Side-chain changes in a minibinder against adenosine kinase

The target was adenosine kinase: MRRSAEAPRAKKPKLRDEPGRLSENVLFGMGNPLLDICAVVDKDFLDKYGLKPNDQILAEEKHKELFEELVKKFKVEYHAGGSTQNSVKVAQWMIQFPHKAATFFGCIGTDKFGEILKRKTEEAHVDAHYYEQSEEPTGTCAACITSDNRSLIANLAAANCYKKENHLDVEKNWKLVEKAKVYYIAGFFLTVSPESIMKVAIQASANNKIFTLNLSAPFISQFYKDQLMEVMPYVDVLFGNETEAASFAREQGFETEDIEEIARKTQALKKANPKRPRVVVITQGKDDTIMATENEVRTFPVLISDQSEIVDTNGAGDAFVGGFLSQLVYERPLTECIRAGHYAASVIIKRSGCTFPEKPDFK

The starting minibinder was: GMEEFVDLIWELLRLQRDAKDPAVKDKIRIAARDQGFNKYGIETNPGASPEQYEELVRQAIRMAKRAFRRLRRAVREAEG

Here is the predicted structure of the unmutated complex.
Amino acid sequence: MRRSAEAPRAKKPKLRDEPGRLSENVLFGMGNPLLDICAVVDKDFLDKYGLKPNDQILAEEKHKELFEELVKKFKVEYHAGGSTQNSVKVAQWMIQFPHKAATFFGCIGTDKFGEILKRKTEEAHVDAHYYEQSEEPTGTCAACITSDNRSLIANLAAANCYKKENHLDVEKNWKLVEKAKVYYIAGFFLTVSPESIMKVAIQASANNKIFTLNLSAPFISQFYKDQLMEVMPYVDVLFGNETEAASFAREQGFETEDIEEIARKTQALKKANPKRPRVVVITQGKDDTIMATENEVRTFPVLISDQSEIVDTNGAGDAFVGGFLSQLVYERPLTECIRAGHYAASVIIKRSGCTFPEKPDFK
Amino acid sequence: GMEEFVDLIWELLRLQRDAKDPAVKDKIRIAARDQGFNKYGIETNPGASPEQYEELVRQAIRMAKRAFRRLRRAVREAEG
């Protein structure tokens, strides 16, 4: 009997593939697709449309010609946008390979902006499957940049039109949903199709998969509390910021403004799948991120290496979620998920607009 | 001020709940959602002076009242 002196050197493990190598469609997102139209403009353009330098508004009749004039008159950059789509795009960027690890569902129009949005999403290597309809135009968000300021003007349009029976229930689309291990939906989508959210959440829970949700804005917990609380038992990871958490606590009657206590009480809410205790993750801008698990509440400092490098904090929350999800799909420790979220957010805040380098340097 | 705006959003949500025609209910859903986003935009505006804040709230109230009147009329027309 002889142990061979021949070393096994021909078989190299793939560096990105661990036990449980990522498949295509492992991360699923559903939400409001918007085409972001970004341009540096002048004060005369803002004045023409009655815009302040830092507005965040929905388009009105007086803005009817704004989007067309912006594209015609200025040098524009197009990006795939919308809160869930941003997070999914960042997660795919952090993952790198395989391409199409992330899936996205949403509703768009059958128009030029819809075609641009599809192309930009393909360039981000996201497997987007849009419901395309002709009654409403593709949703857009104009980002009008002047000096250090950014005015956002959104027209949600077709994004409002997603219906479970028209898209999610279609067999080939539902099969894509079933392929995922991790699901993410921004709470904004509770205003569009809570029944779609519920179908995804129930399927995830029944199969011991990870369903994640974002509080998204204070008005969600205030005005859509019934829909939010219906899905809450299925939420394995809940994201939010301190103002959203405070709003949620007020609506739930927690009688506290202490964010750590809010996170703990939220973590302890009724849970449908006991095999996956809830995790609550509350960001606080540059202040510590708070994470409540069933066993403890922890804080994680945000490491900003140089305050002078901050260019634009828009999208930092979406990027944090994307970074977090990019590690969660590998089933990495929650501490690594937090670190990746902070990394992704740090990259976004150092850049103008909705951009990131071709490759992450996250270790 | 803001309390009146919040009340109007609740009026829209109650109108949605009570409307019987699915197409009209959907129009009300979108209107209520829009006012939620208007509230969010007002609250997250980093450069608003107190005077600008109050004017934004007054504008939101006017929009919500117009939407409510239009949609209540649509409910009556669909159900009468």

All structures and binding effects described here were predicted by computation, and none was measured.

Round 1 tried A32K in binder helix 2, and it scored far below the starting design. The alanine had only grazed target Y224, and the lysine variant could not be placed reliably on the target. A long, charged side chain may have been hard to accommodate beside that ring, although there was no trustworthy structure to confirm it. The starting design remained the parent sequence.

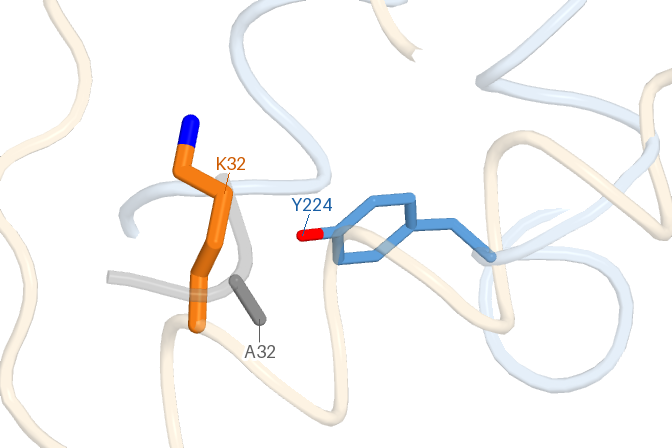
A32K laid onto the parent's pose near target Y224, with the old side chain in gray, the new one in orange and target residues in blue. Here and below, any dashes link polar atoms that lie close in one sampled model; the discussion ignores those that don't recur across predictions.

Round 2 changed the next residue, R33L, for a large predicted loss. The arginine had hydrogen bonded to target N32, N160 and T191 and rested against T191, while its backbone bonded to target Y224. The variant gave no dependable pose. A branched, nonpolar side chain plausibly suited this partly polar spot badly, which need not mean that arginine itself was required. The change was dropped.

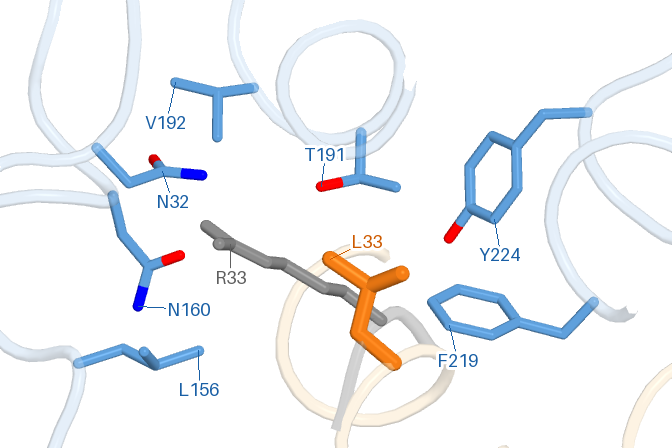
R33L laid onto the parent's pose, with target N32, N160, T191 and Y224 among the residues drawn.

Round 3 made G41Y in helix 2, and the modelled interaction got much stronger. Glycine had hardly reached target Q56. The tyrosine made a backbone hydrogen bond to that residue and lay against target Q56, I57, L58 and A154, so the gain probably came from covering a strand surface that glycine had left bare. Elsewhere, binder Q52 picked up contact with target K52, and binder Y40 lost target P218. This variant became the parent sequence.

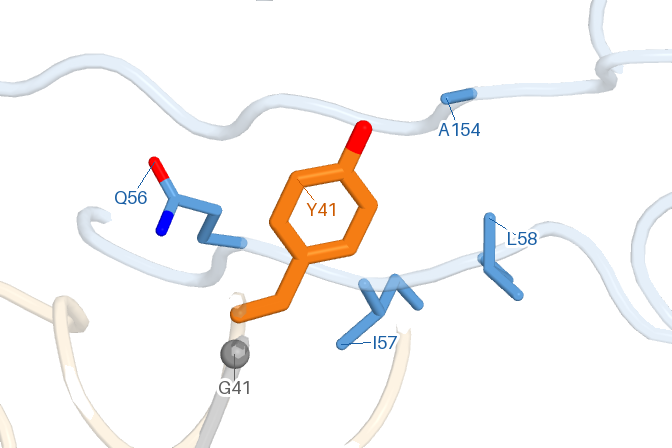
G41Y with target Q56, I57, L58 and A154.

Round 4 tested L56H in helix 3, which was predicted to be helpful. The leucine had made no consistent contact, whereas histidine hydrogen bonded to target D55 and sat against target D55 and I57. Its ring offers both a polar nitrogen and a flat face, a likely match for an acid next to a hydrophobic residue. A backbone hydrogen bond between binder T44 and target Q56, seen in the starting design, also reappeared. L56H was carried forward.

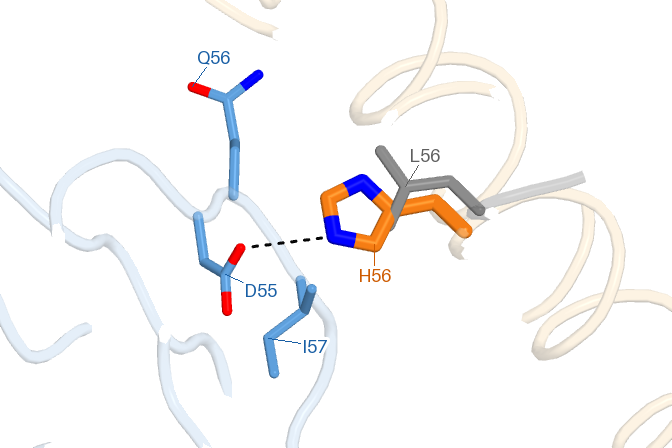
L56H with target D55, Q56 and I57.

In round 5, A32N scored about level with the parent sequence. Asparagine, like alanine, only brushed target Y224. Binder F37 gained contact with target L58, while binder R33 stopped packing against target N160. Set beside A32K, this suggested that lysine's length or charge had been the trouble, since a small, neutral polar group was tolerated. The parent kept alanine.

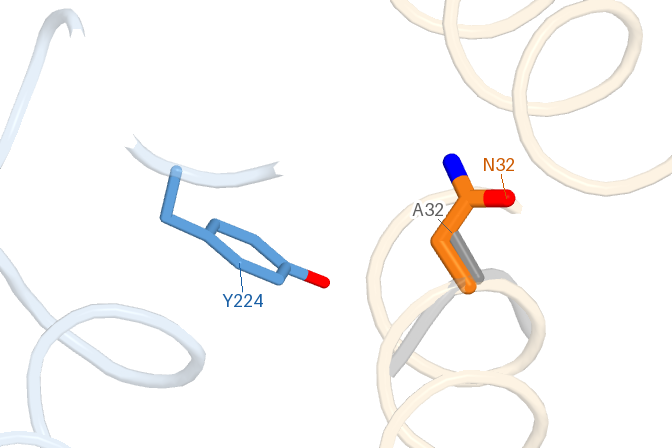
A32N beside target Y224.

Round 6 combined W10M, D26Y, N38A and Q52D, giving a far poorer predicted binder. In the parent, binder W10 had leaned on target Q222 and F223, and binder D26 had formed a salt bridge with target K163. Binder N38 had touched target L58, and binder Q52 had met target K52 and hydrogen bonded to target D55. No reliable complex emerged for the variant. Placing an aspartate near target D55 could have caused repulsion, but the blame could not be assigned to any one change. None was kept.

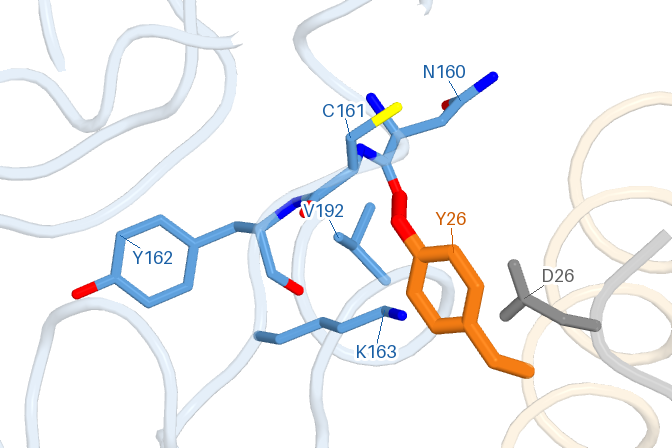
D26Y with target N160, C161, Y162, K163 and V192.

Round 7 brought together R33A, K39L, Y41L and Q59R, and the set scored above the parent sequence. In helix 3, Q59 had scarcely reached target E60. Arginine formed a salt bridge with it, lay along target I57 and E60, and hydrogen bonded to the backbone of target L58. Binder L41 retained the contacts with target Q56, I57 and L58, including the backbone hydrogen bond, but not the one with A154. Binder L39 met target F223 as lysine had, presumably offering the ring a more suitable nonpolar partner.

Binder A33 gave up the arginine's hydrogen bonds and only skimmed target N160, T191 and Y224. Its neighbours may have compensated, since binder R29 gained packing and a hydrogen bond to the backbone at target V192, and binder D34 bonded to target N160. Binder F37, Q52 and R66 lost their contacts with target F219, K52 and E60, respectively. No single change could take the credit, but R33 was evidently dispensable in this combination. All four entered the parent sequence.

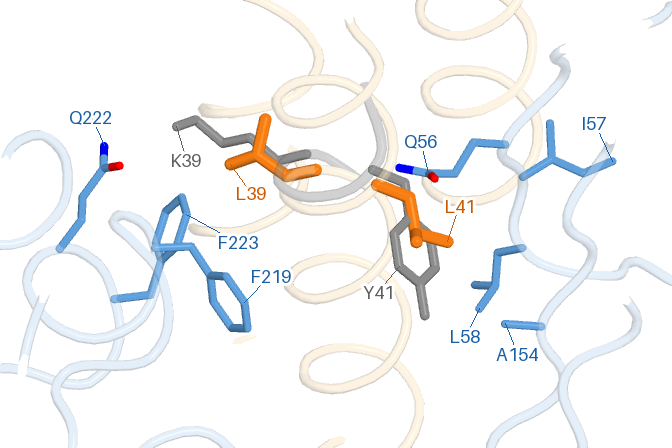
Y41L and K39L with target Q56, I57, L58, A154, F219, Q222 and F223.

Round 8 tried M63L in helix 3, and it was predicted to be harmless. Methionine had touched target L58 and E60, while the shorter leucine reached only E60. The missing contact apparently mattered little, perhaps because other binder residues already covered target L58. With nothing gained, methionine stayed.

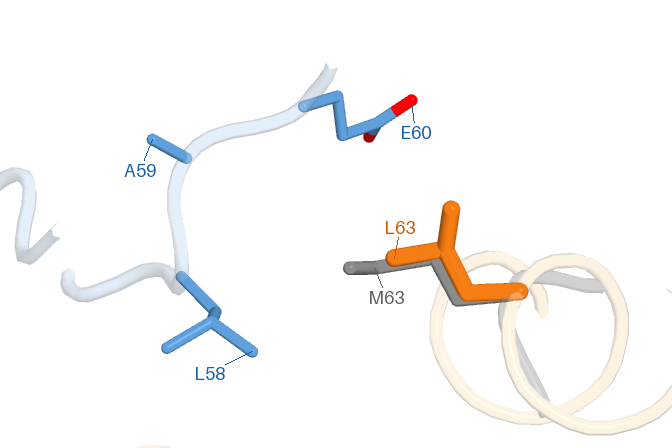
M63L with target L58, A59 and E60.

Round 9 made V6I in helix 1, leaving the modelled interaction essentially unchanged. Both side chains rested on target F223. Either branched hydrophobic residue seemed adequate against that ring, and the extra carbon brought no new partner. The parent kept valine.

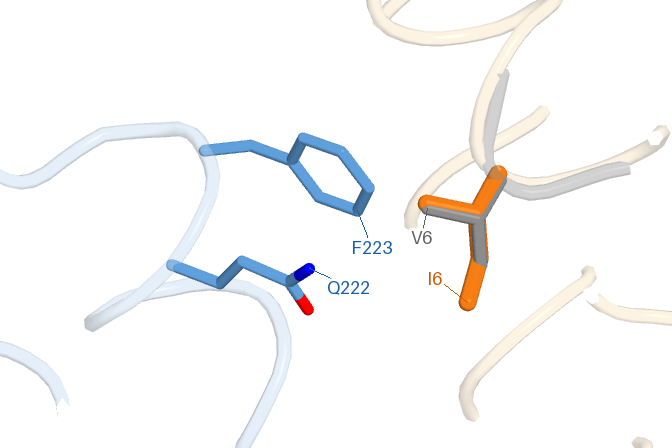
V6I near target Q222 and F223.

In round 10, D26T in helix 2 gave neither a predicted gain nor a loss. The salt bridge to target K163 gave way to a glancing contact, and binder R29 no longer sat close to that same positively charged lysine. Losing an attraction and a repulsion may have balanced out, or the salt bridge may simply have been worth little. The change was not adopted.

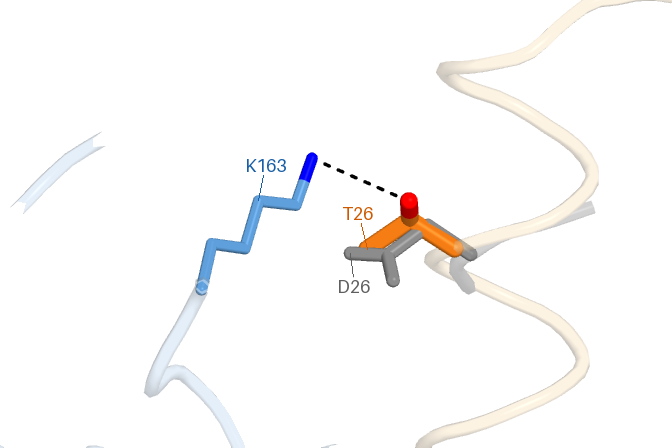
D26T beside target K163.

Round 11 tested Y40F in helix 2, which scored about the same as the parent sequence. Phenylalanine nestled against target F188, A217 and F219 just as tyrosine had, suggesting that the ring mattered more than the hydroxyl in this hydrophobic patch. Binder G47 and Q52 gained hydrogen bonds to target N54, and Q52 also regained target K52 while losing its bond to the backbone of target P53. Tyrosine was retained.

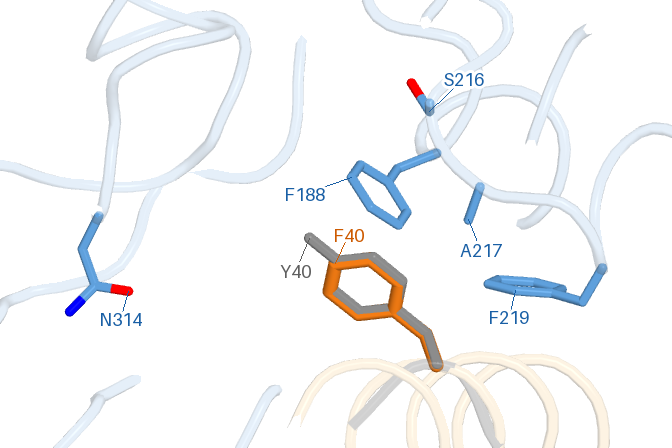
Y40F with target F188, S216, A217, F219 and N314.

Round 12 placed N45D in the loop after binder helix 2, and the predicted effect was neutral. Aspartate stayed against target Q56 but lost the hydrogen bond to the backbone of target N54, as might be expected without the amide donor. Binder G47 and Q52 shifted contacts as in round 11, binder T44 lost its backbone bond to target Q56, and binder H56 stopped packing against target D55. The new bonds may have offset these losses. The parent sequence stayed as it was.

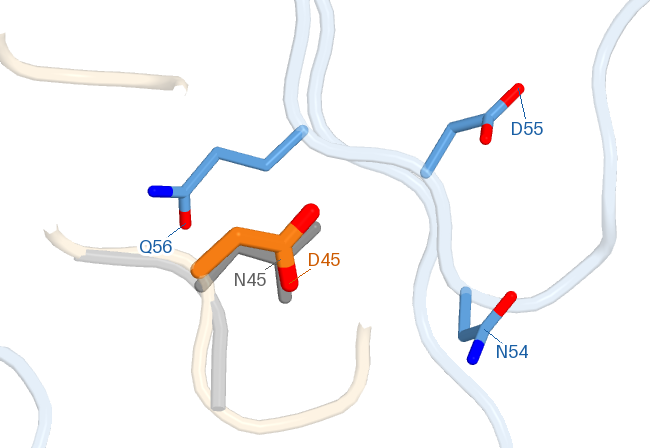
N45D with target N54, D55 and Q56.

Round 13 combined I9Y, W10L, A32Y and G36M, and the modelled interaction got weaker. Binder Y9 kept the contact with target F223 and added a hydrogen bond to its backbone. Where alanine and glycine had made only faint contact, binder Y32 settled against target Y224 and binder M36 against target F219, F223 and Y224. However, binder L10 lost the tryptophan's hold on target Q222 and F223, binder L13 lost target F223 and Y224, and binder L39 lost target F223. The added bulk may have displaced existing packing, or removing tryptophan may have been costly in itself. The set was discarded.

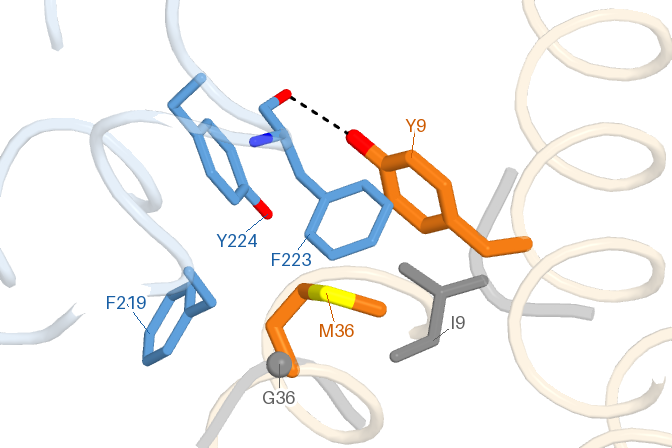
G36M and I9Y with target F219, F223 and Y224.

Round 14 tried W10L, R29W, N38V and Q52N, which together were predicted to be harmful. Binder R29 had hydrogen bonded to the backbone of target N160, T191 and V192. Tryptophan kept only the T191 bond, although it lay against target T191, P194, Y224 and Q227. The shorter binder N52 lost the bonds to target P53 and D55, binder L10 touched target F223 but not Q222, and binder V38 still met target L58.

Binder A33 gained contacts with target T191 and Y224, while binder L13, I30 and T44 each lost an interaction. Trading hydrogen bonds for bulk was one plausible cause of the drop. W10L, shared with round 13, was another, but it was not isolated. None of the changes was carried forward.

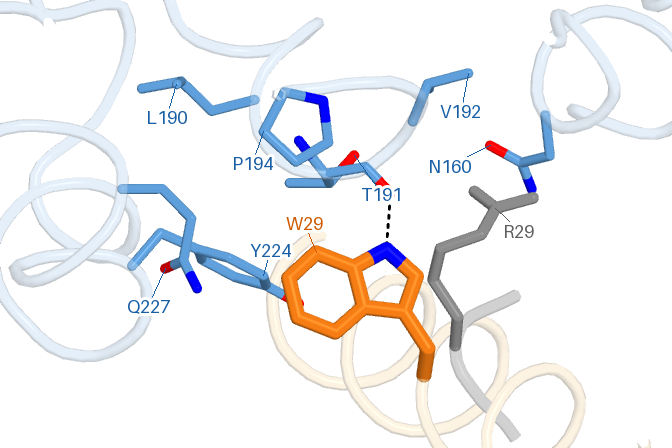
R29W with target N160, L190, T191, V192, P194, Y224 and Q227.

Round 15 grouped D7E, A23E, D26E and K65R, yielding an about equally good predicted binder. Binder positions 7, 23 and 65 had no lasting contact with the target before or after. Binder E26 touched target K163 without forming the salt bridge, which again suggested that this pairing contributed little. The parent sequence was kept.

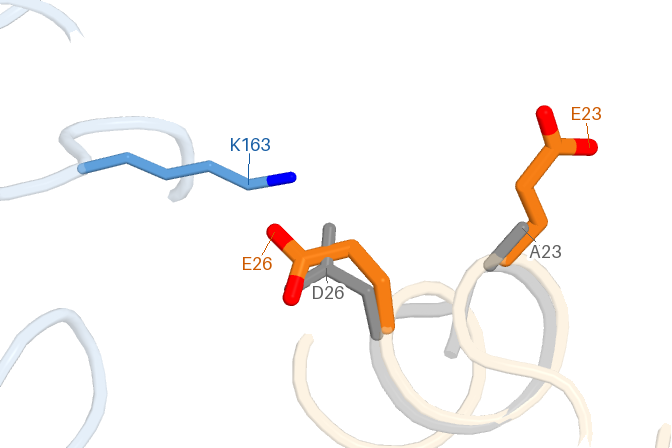
D26E and A23E with target K163.

Round 16 made T44S at the end of helix 2, with no appreciable change in predicted binding. Serine preserved both the backbone and side-chain hydrogen bonds to target Q56, so threonine's methyl group appeared unnecessary. Threonine stayed in place.

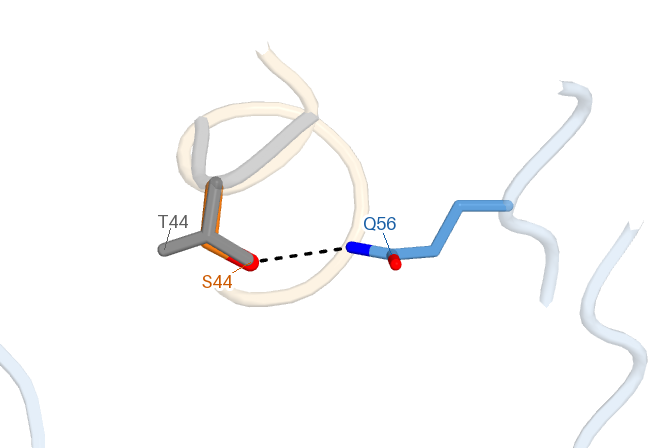
T44S beside target Q56.

The best design overall was the one from round 7, carrying R33A, K39L, G41L, L56H and Q59R relative to the start. It scored far above the starting design, and its interface was predicted with confidence.

Its sequence was: GMEEFVDLIWELLRLQRDAKDPAVKDKIRIAAADQGFNLYLIETNPGASPEQYEEHVRRAIRMAKRAFRRLRRAVREAEG

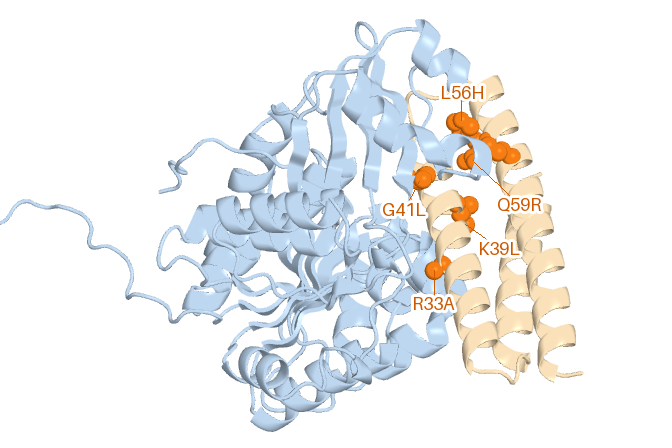
The whole final complex, with the target in pale blue, the binder in pale orange and the side chains that differ from the start as orange spheres.

Taken together, the predictions favored a binder that covered the target's stretch from D55 to E60. The clearest evidence was for a substantial side chain at binder position 41 (tyrosine alone, or leucine within a group) and histidine at binder 56, facing target D55 and I57. Arginine at binder 59 suited target E60, though it was only tested in combination. On the target's aromatic patch, the favored design surrounded F223 with hydrophobic binder residues V6, I9, W10, L13 and L39, and set the rings of binder F37 and Y40 against target F188. Binder R29 and D34 supplied hydrogen bonds around target N160.

The predictions tolerated conservative swaps at binder positions 6, 40, 44, 45 and 63, as well as loss of the salt bridge at 26. They argued against lysine at binder 32 and leucine at 33, where the best design had alanines. Less certainly, because these changes came in groups, they also disfavored replacing binder W10, adding bulk around target F223 and Y224, and giving up the hydrogen bonds of binder R29 and Q52.